Target: DUF1653 domain-containing protein, from Clostridium sp. AF02-29.

Target sequence, possibly one domain of the full protein: MPLVANVPNGRKGWKIVKCPECGAACWYRPEQEQVRAIAVCTMINGNWRSPSSVLAVAGRIVILHVKERKMRFKKGDVIRHFKREMLTKEQIEENGALFTYEFLGVAEHTETKEKLVLYKALYDGESIGLPVKKGDIFARPYDMFFSEVDYQKYPGIKQKYRFEF

Starting design, an 82-residue minibinder: GLSKKEKKELREIGKSMYEIVENTDELPDEIKKNYKKIIVLTFDFMINNSNPSKKQQRKFYKKIGKVMIKLLKAIEEDLKNQ

This is the structural model for those sequences.
Amino acid sequence: MPLVANVPNGRKGWKIVKCPECGAACWYRPEQEQVRAIAVCTMINGNWRSPSSVLAVAGRIVILHVKERKMRFKKGDVIRHFKREMLTKEQIEENGALFTYEFLGVAEHTETKEKLVLYKALYDGESIGLPVKKGDIFARPYDMFFSEVDYQKYPGIKQKYRFEF
Amino acid sequence: GLSKKEKKELREIGKSMYEIVENTDELPDEIKKNYKKIIVLTFDFMINNSNPSKKQQRKFYKKIGKVMIKLLKAIEEDLKNQ
Repeated sequence: MPLVANVPNGRKGWKIVKCPECGAACWYRPEQEQVRAIAVCTMINGNWRSPSSVLAVAGRIVILHVKERKMRFKKGDVIRHFKREMLTKEQIEENGALFTYEFLGVAEHTETKEKLVLYKALYDGESIGLPVKKGDIFARPYDMFFSEVDYQKYPGIKQKYRFEF
Repeated sequence: GLSKKEKKELREIGKSMYEIVENTDELPDEIKKNYKKIIVLTFDFMINNSNPSKKQQRKFYKKIGKVMIKLLKAIEEDLKNQ
């Protein structure tokens, strides 16, 4: 991520963030994670505090990357929605596919350019009162699909992300 | 300066970190390569230059910056190939 001081006009779609390690203003692209962008700014621009901070920053980058890899679904993967945890034992025993989906991929809306995740229901929802048929294909905004469970609204949920393996 | 005991402890910590990275199968080889290099360079610097001059510091951080850029590029390439 370039420093604002080095690229004063930026580029289309770039936003400004303040590096928590050095306080310098840096450009980042909206599609990048803010934490990674700030860490990149610190490392590239040489604002090191100590040799130990080199190890800490490198470790954070790699750990965040490993976490991203674990969340990467591939076409055909079976995934579950967090509401599966709200089912009774009897409901799951009768239909073990409830709230499970096949990940189909990421599409771009041709007019708005919005990224959408496509996924297919592996269950019929009639038994739980949902208008869902096995094979139905859904589209959800990318950021919403990969977001965390709102624990204020759903305090009993153990799953961290709305969709997981 | 560092005592003989402190240097030994740093070597053991660096060796442990290196082996953890080596054995992390989720990571592509290019990411492992550059992260291991950062570990080795940083521990070698701390062990051998516990009271470094400004010149020694500049040399270390310049070298680290180059390897860090390679690590970030390797991560970016891995993300593109999803």

No binder described here has been made or tested; the structures, the contacts and the effects on binding are all computed predictions.

The starting design is the first working design. What happens if it takes three larger aromatic side chains at once: M46→Y on helix 2, with Y61→W and L79→W on helix 3? The design ranks far worse, so the working design stays as it is. Before the change, the binder's M46 rests on P51 of the target, Y61 touches target W48, S50 and V54, and L79 lies against target H65. With the replacements, the model finds no placement it can trust, so there are no new contacts to read. The added bulk may be too much for these sites, but the three replacements cannot be told apart.

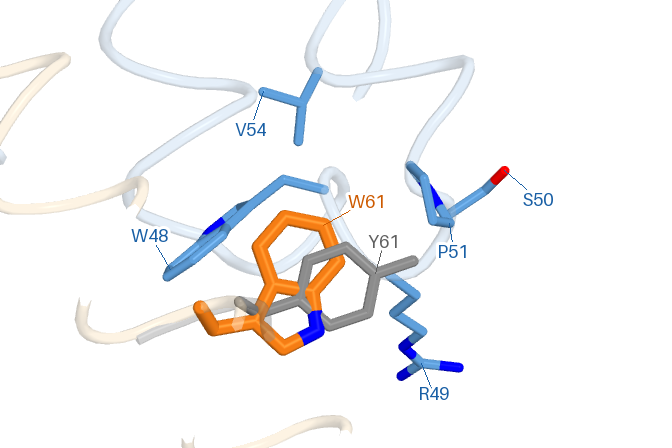
Close-up of Y61→W, with the old side chain in gray, the new one in orange and target residues W48, R49, S50, P51 and V54 in blue. Throughout, dashed lines are the polar contacts of just the one model drawn; a bond that most other predictions lack is treated as absent in the text.

What does a single charged replacement do near the start of helix 3, F60→R? Predicted affinity decreases sharply, and the replacement is not kept. In the working design, the ring of F60 packs against target P51. R60 has no reliable modelled position. A likely reason is polarity: arginine brings a positive charge to a spot where the binder had offered a nonpolar ring to a nonpolar proline.

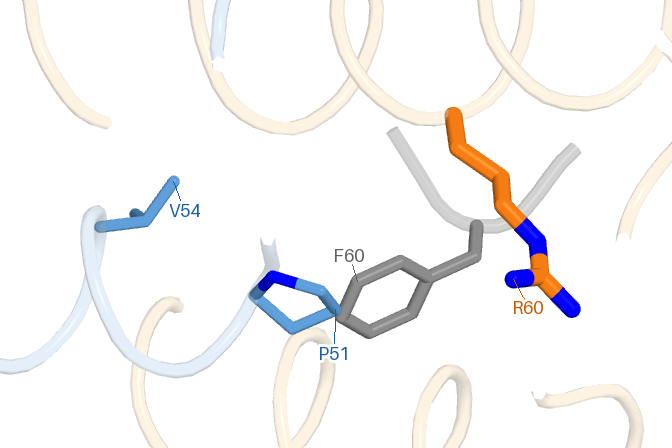
Close-up of F60→R beside target residues P51 and V54.

Now consider helix 2 and the chain's last residue together: M46→W and Q82→G. How does this pair compare? It is inferior by the score, plainly though not drastically, and the working design does not change. M46 had been touching target P51, and Q82 had been lying along target R72. Neither contact can be traced in the variant, whose pose is uncertain. Glycine has no side chain to lay against R72, which may contribute, but the pair was tried only together, so the loss cannot be assigned to either one.

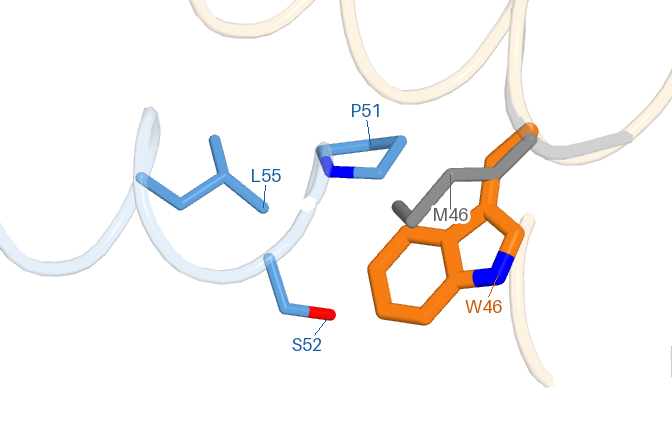
Close-up of M46→W, with the variant laid onto the earlier design's pose, near target residues P51, S52 and L55.

How much does the shape of a nonpolar side chain matter at position 64 on helix 3? The replacement is I64→M, alone. It is predicted to weaken binding greatly, so I64 stays. The isoleucine packs on target V54, while the methionine variant has no dependable pose. Both side chains are nonpolar and similar in size, so the contacts do not explain why the drop is so large.

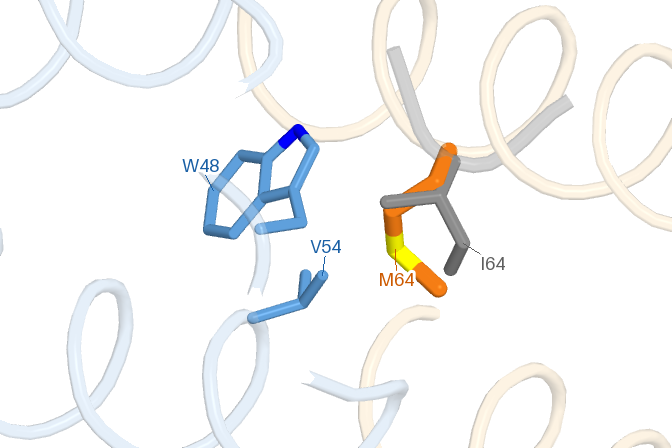
Close-up of I64→M with target residues W48 and V54.

Suppose position 64 takes leucine instead, and an acid further along helix 3 becomes neutral: I64→L with D78→Q. Where does this design land? It ranks far worse, and the working design carries on without it. D78 had formed a hydrogen bond to target H65 and a salt bridge with target R69; I64 had packed on V54. The variant's interface cannot be read with confidence. Glutamine carries no charge, so it cannot replace the salt bridge, and that may be part of the loss. The share due to I64→L remains unknown.

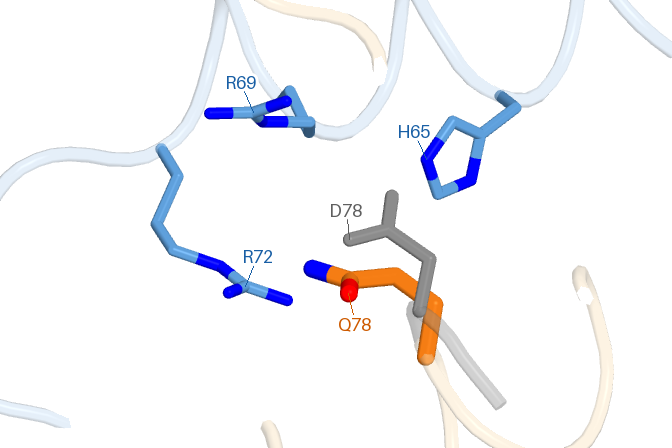
Close-up of D78→Q with target residues H65, R69 and R72.

Position 65 on helix 3 is a glycine. What does a small polar side chain do there, G65→N? Predicted affinity increases, and this becomes the working design. G65 had no steady contact with the target. N65 packs on target M43 and forms a hydrogen bond to target W48, while the binder's E26 also comes to rest on target K70. The likely reason is simple: asparagine supplies a polar side chain where there was none.

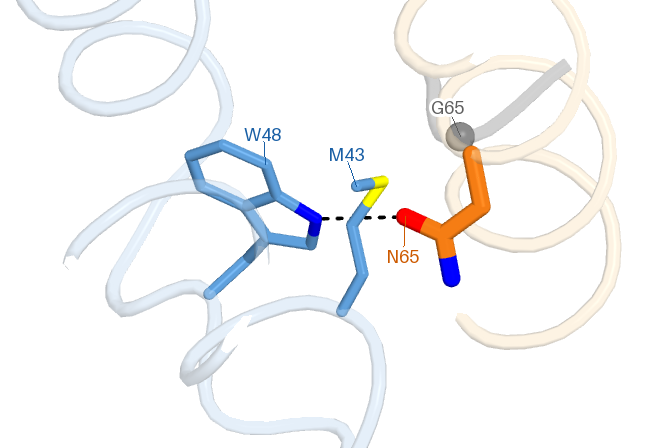
Close-up of G65→N with target residues M43 and W48.

If N65 touches a methionine, would a greasier residue serve as well? Try N65→L. This design is far inferior by the score, and N65 is kept. Asparagine had both the packing on target M43 and the hydrogen bond to target W48; the leucine variant has no settled pose. Leucine's side chain cannot form hydrogen bonds, so losing that partner for W48 is a plausible cause.

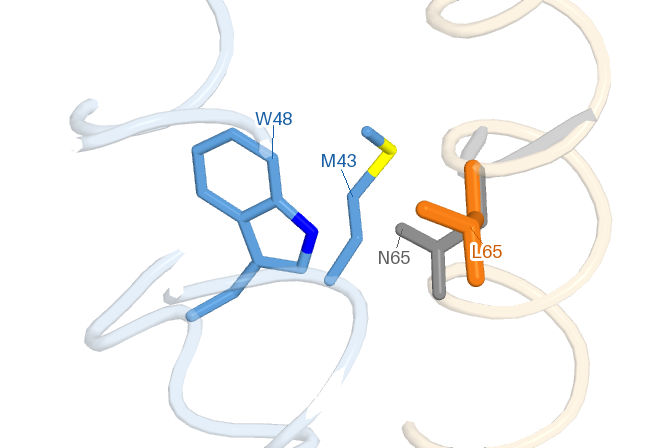
Close-up of N65→L, with the variant laid onto the earlier design's pose, near target residues M43 and W48.

What if three contact positions change together: E26→N in a loop, and F60→L and I75→F on helix 3? The combination is predicted to weaken binding severely, and none of it is carried forward. E26 had made a hydrogen bond to target R69 through its backbone and packed on K70; F60 had covered P51; I75 had touched H65. The model gives no trustworthy new arrangement. Two of the replacements change the size of nonpolar side chains at the interface, which may upset the fit, but no single culprit can be named.

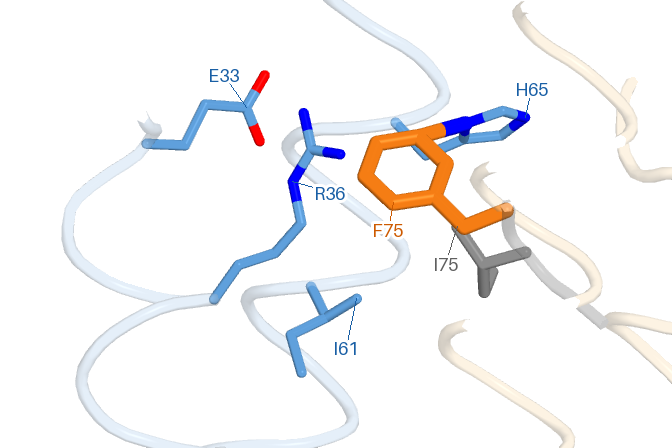
Close-up of I75→F with target residues E33, R36, I61 and H65.

Helix 3 can also be changed at three places in one step: F60→Y, Y61→E and M68→W. Does the interface hold? This design ranks far worse, leaving the working design in place. F60 had packed on target P51, Y61 on W48, S50 and V54, and M68 on M43, W48 and A58. None of these contacts can be confirmed afterwards. Y61→E exchanges an aromatic ring for a negative charge in a largely nonpolar area, a reasonable suspect, though the other two replacements may matter as much.

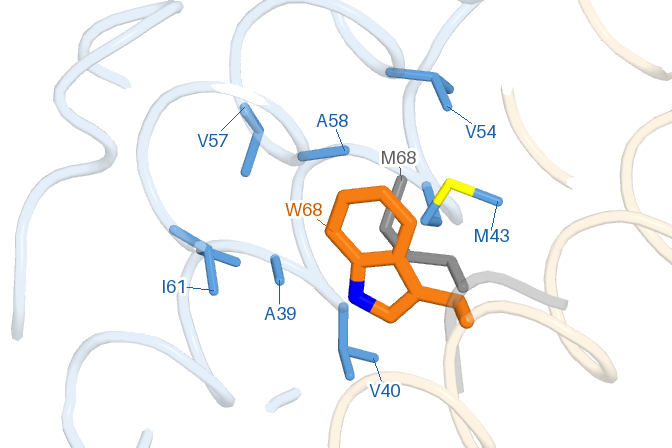
Close-up of M68→W with target residues A39, V40, M43, V54, V57, A58 and I61.

What follows from E26→Q and L27→F in the loop, combined with I69→S on helix 3? The predicted effect is close to nil: the design ranks about level, so it does not replace the working design. Q26 now packs on target V66 instead of bonding to R69 and resting on K70. F27 keeps the contacts L27 had, with V62 and V66. S69 only grazes target M43, which I69 had packed against, and D78 loses its links to target R72. Gains and losses may roughly cancel, but the grouping hides the individual effects.

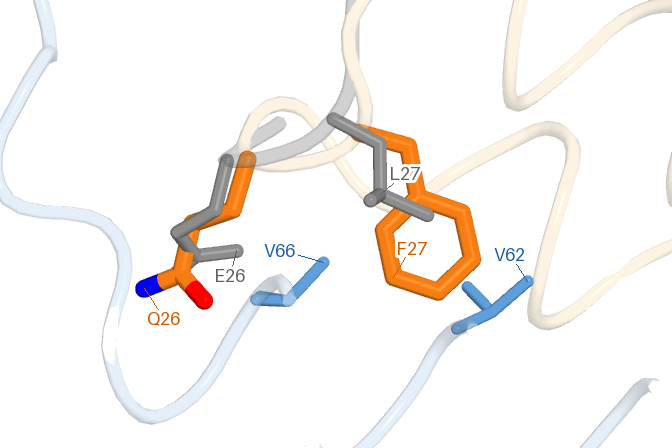
Close-up of E26→Q and L27→F, with the old binder laid onto the new pose, near target residues V62 and V66.

Does a larger aromatic ring help on helix 2, with F43→W? It makes no clear difference to predicted binding, and F43 remains. Both side chains pack on target L55, and no other contact is reported to change. The likely reading is that one nonpolar ring does the same job as the other here.

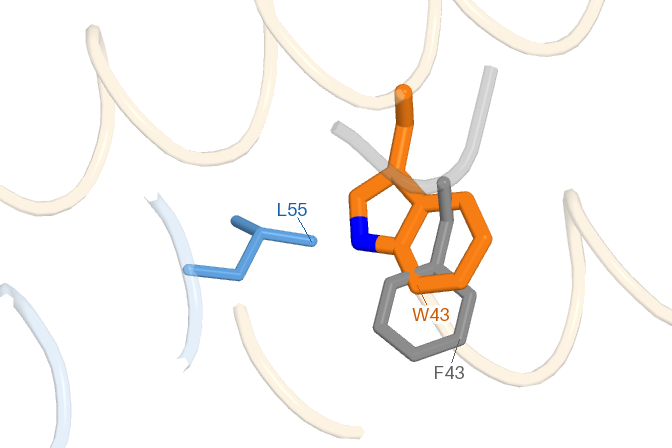
Close-up of F43→W with target residue L55.

What does a positive charge do in the middle of helix 3, M68→K? Predicted affinity decreases dramatically, and M68 is retained. The methionine sits against target M43, W48 and A58, whereas the lysine variant has no reliable pose. These neighbors are mostly nonpolar, so a charged side chain is probably a poor match.

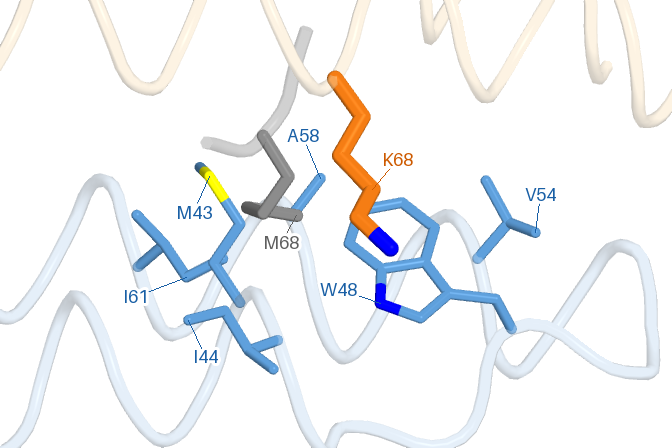
Close-up of M68→K with target residues M43, I44, W48, V54, A58 and I61.

Near the end of helix 3, a nonpolar residue can become an acid: L79→D, together with Q57→S at the helix's start. What is the result? The pair ranks better and becomes the working design. L79 had packed on target H65 and E68. D79 instead forms salt bridges with target R29 and R36 and a hydrogen bond to the backbone of M1, and it packs on P2. It also sits close to E68, which has the same charge. The binder's K80 gains a backbone hydrogen bond to target N6. Opposite charges plausibly account for the gain, since position 57 has no steady target contact before or after; still, the two were not tested apart.

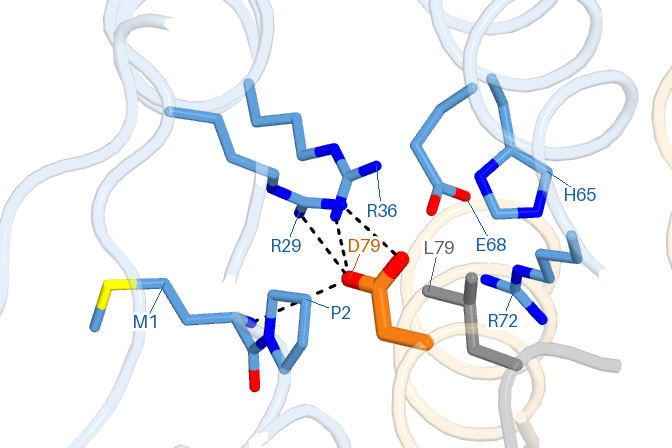
Close-up of L79→D with target residues M1, P2, R29, R36, H65, E68 and R72.

Consider one replacement on each of helix 1, helix 2 and the final loop: M17→L, Y35→D and Q82→L. How does this set fare? It is far inferior by the score, so the working design is unchanged. M17 had only a faint contact with target L55, Y35 had packed on A58, G59 and V62, and Q82 had rested on V7 and R72. No dependable new contacts emerge. Y35→D puts a charge where a ring had met small and nonpolar residues, which may well hurt, but the set cannot be separated.

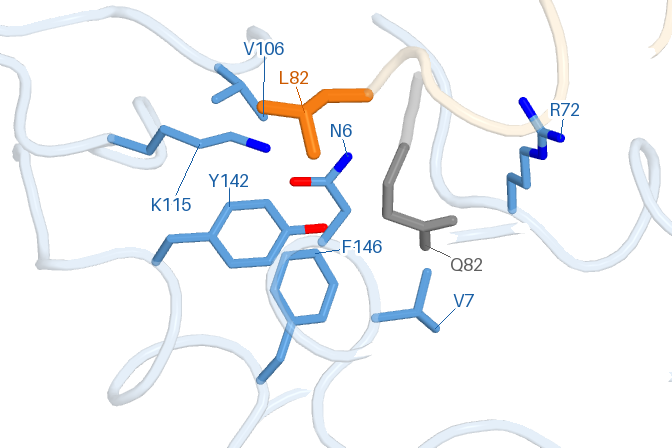
Close-up of Q82→L, with the variant laid onto the earlier design's pose, near target residues N6, V7, R72, V106, K115, Y142 and F146.

Position 65 can also be given an aromatic ring, N65→F. Is that an adequate substitute for asparagine? The replacement is predicted to weaken binding greatly, and N65 stays. This time the contacts can be read: F65 still packs on target M43, but the hydrogen bond to W48 is gone. Elsewhere Y61 loses S50, D78 loses its backbone hydrogen bond to R72, and D79 no longer packs on P2. Phenylalanine's side chain has no polar group to offer W48, a likely part of the cost.

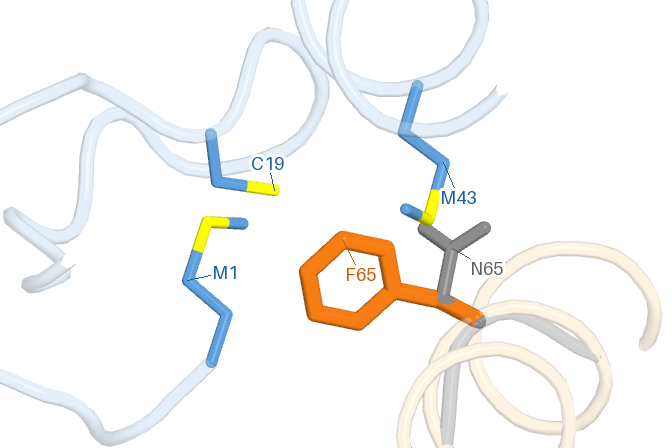
Close-up of N65→F, with the old binder laid onto the new pose, near target residues M1, C19 and M43.

What does a broad aromatic side chain do in the loop at position 26, E26→W? Predicted affinity increases, and the working design now carries W26. E26 had used its backbone to bond to target R69 and had packed on K70. W26 gives up that bond but packs on both V66 and K70. There are costs: L27 loses contact with V62, and D78 loses a salt bridge with R72. The larger nonpolar surface probably outweighs them.

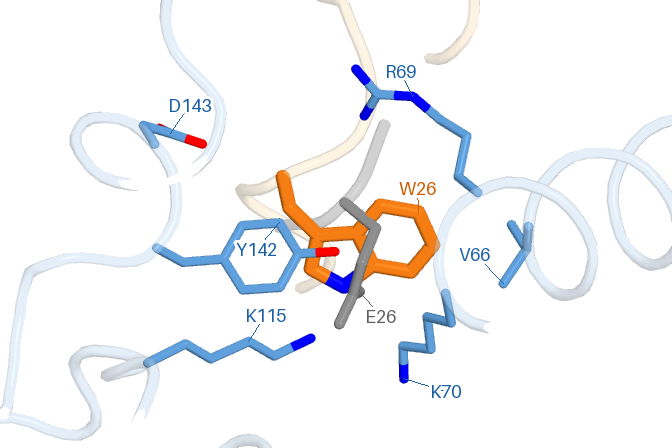
Close-up of E26→W, with the old binder laid onto the new pose, near target residues V66, R69, K70, K115, Y142 and D143.

Finally, what do T24→E in the loop, M46→E on helix 2 and I75→L on helix 3 do together? The design ranks better and becomes the working design. T24 had no steady contact; E24 packs on target V66 and forms a salt bridge with K70. E46 still packs on P51, and L75 still packs on H65. M17, I20 and W26 gain contacts with target L55, I63 and R69, while Y35 loses G59 and L72 loses I61. The new opposite-charge pair is a plausible contributor, but the three replacements share the credit.

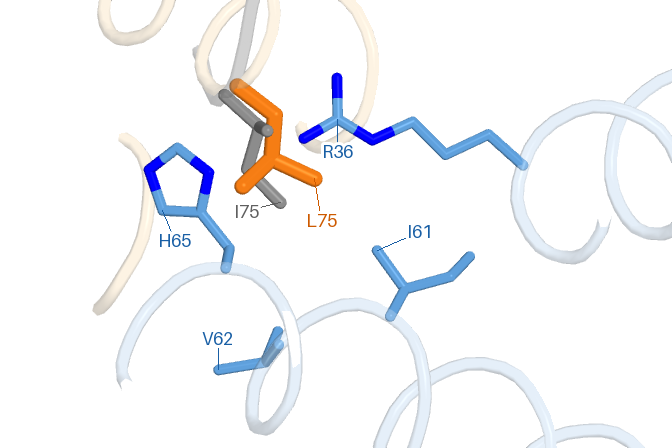
Close-up of I75→L with target residues R36, I61, V62 and H65.

This last working design is the best overall, and it ranks far better than the starting design.

Final design: GLSKKEKKELREIGKSMYEIVENEDWLPDEIKKNYKKIIVLTFDFEINNSNPSKKQSRKFYKKINKVMIKLLKALEEDDKNQ

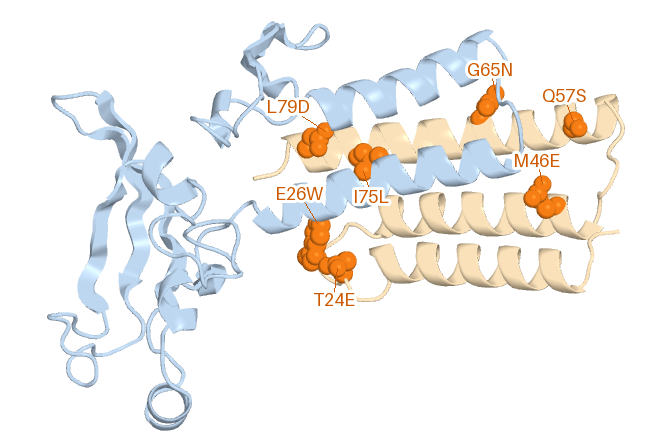
The whole final complex, with the target in pale blue, the binder in pale orange and the side chains that differ from the starting design as orange spheres.

What, then, does this target want from a binder? The predictions favor a mostly nonpolar core on helix 3. F60 meets target P51, I64 meets V54, and M68 meets A39, M43, W48 and A58. Arginine at 60, methionine at 64 and lysine at 68 each rank far worse alone, so charge looks unwelcome at 60 and 68, and even a modest change is risky at 64. Y61, which covers W48, S50 and V54, is best left alone, though its replacements failed only in company.

Position 65 favors asparagine, which both packs on M43 and bonds to W48. Glycine ranks lower, and leucine and phenylalanine rank far lower.

Toward the end of helix 3, the target's arginines favor acids. D78 pairs with R69, and D79 with R29, R36 and R72, despite its closeness to E68. Neutralizing D78 is best avoided, though that was tried only alongside I64→L. In the loop, W26 is favored on its own evidence for covering V66, R69 and K70; E24, facing K70, is promising but was never isolated.

Other positions look more forgiving or less certain. Phenylalanine and tryptophan are about equal at 43. At 46, glutamate appears in the best design while tyrosine and tryptophan appear only in failed groups, so large rings there are a doubtful choice. At 75, leucine is compatible with the best design, whereas phenylalanine was seen only in a group that ranked far worse.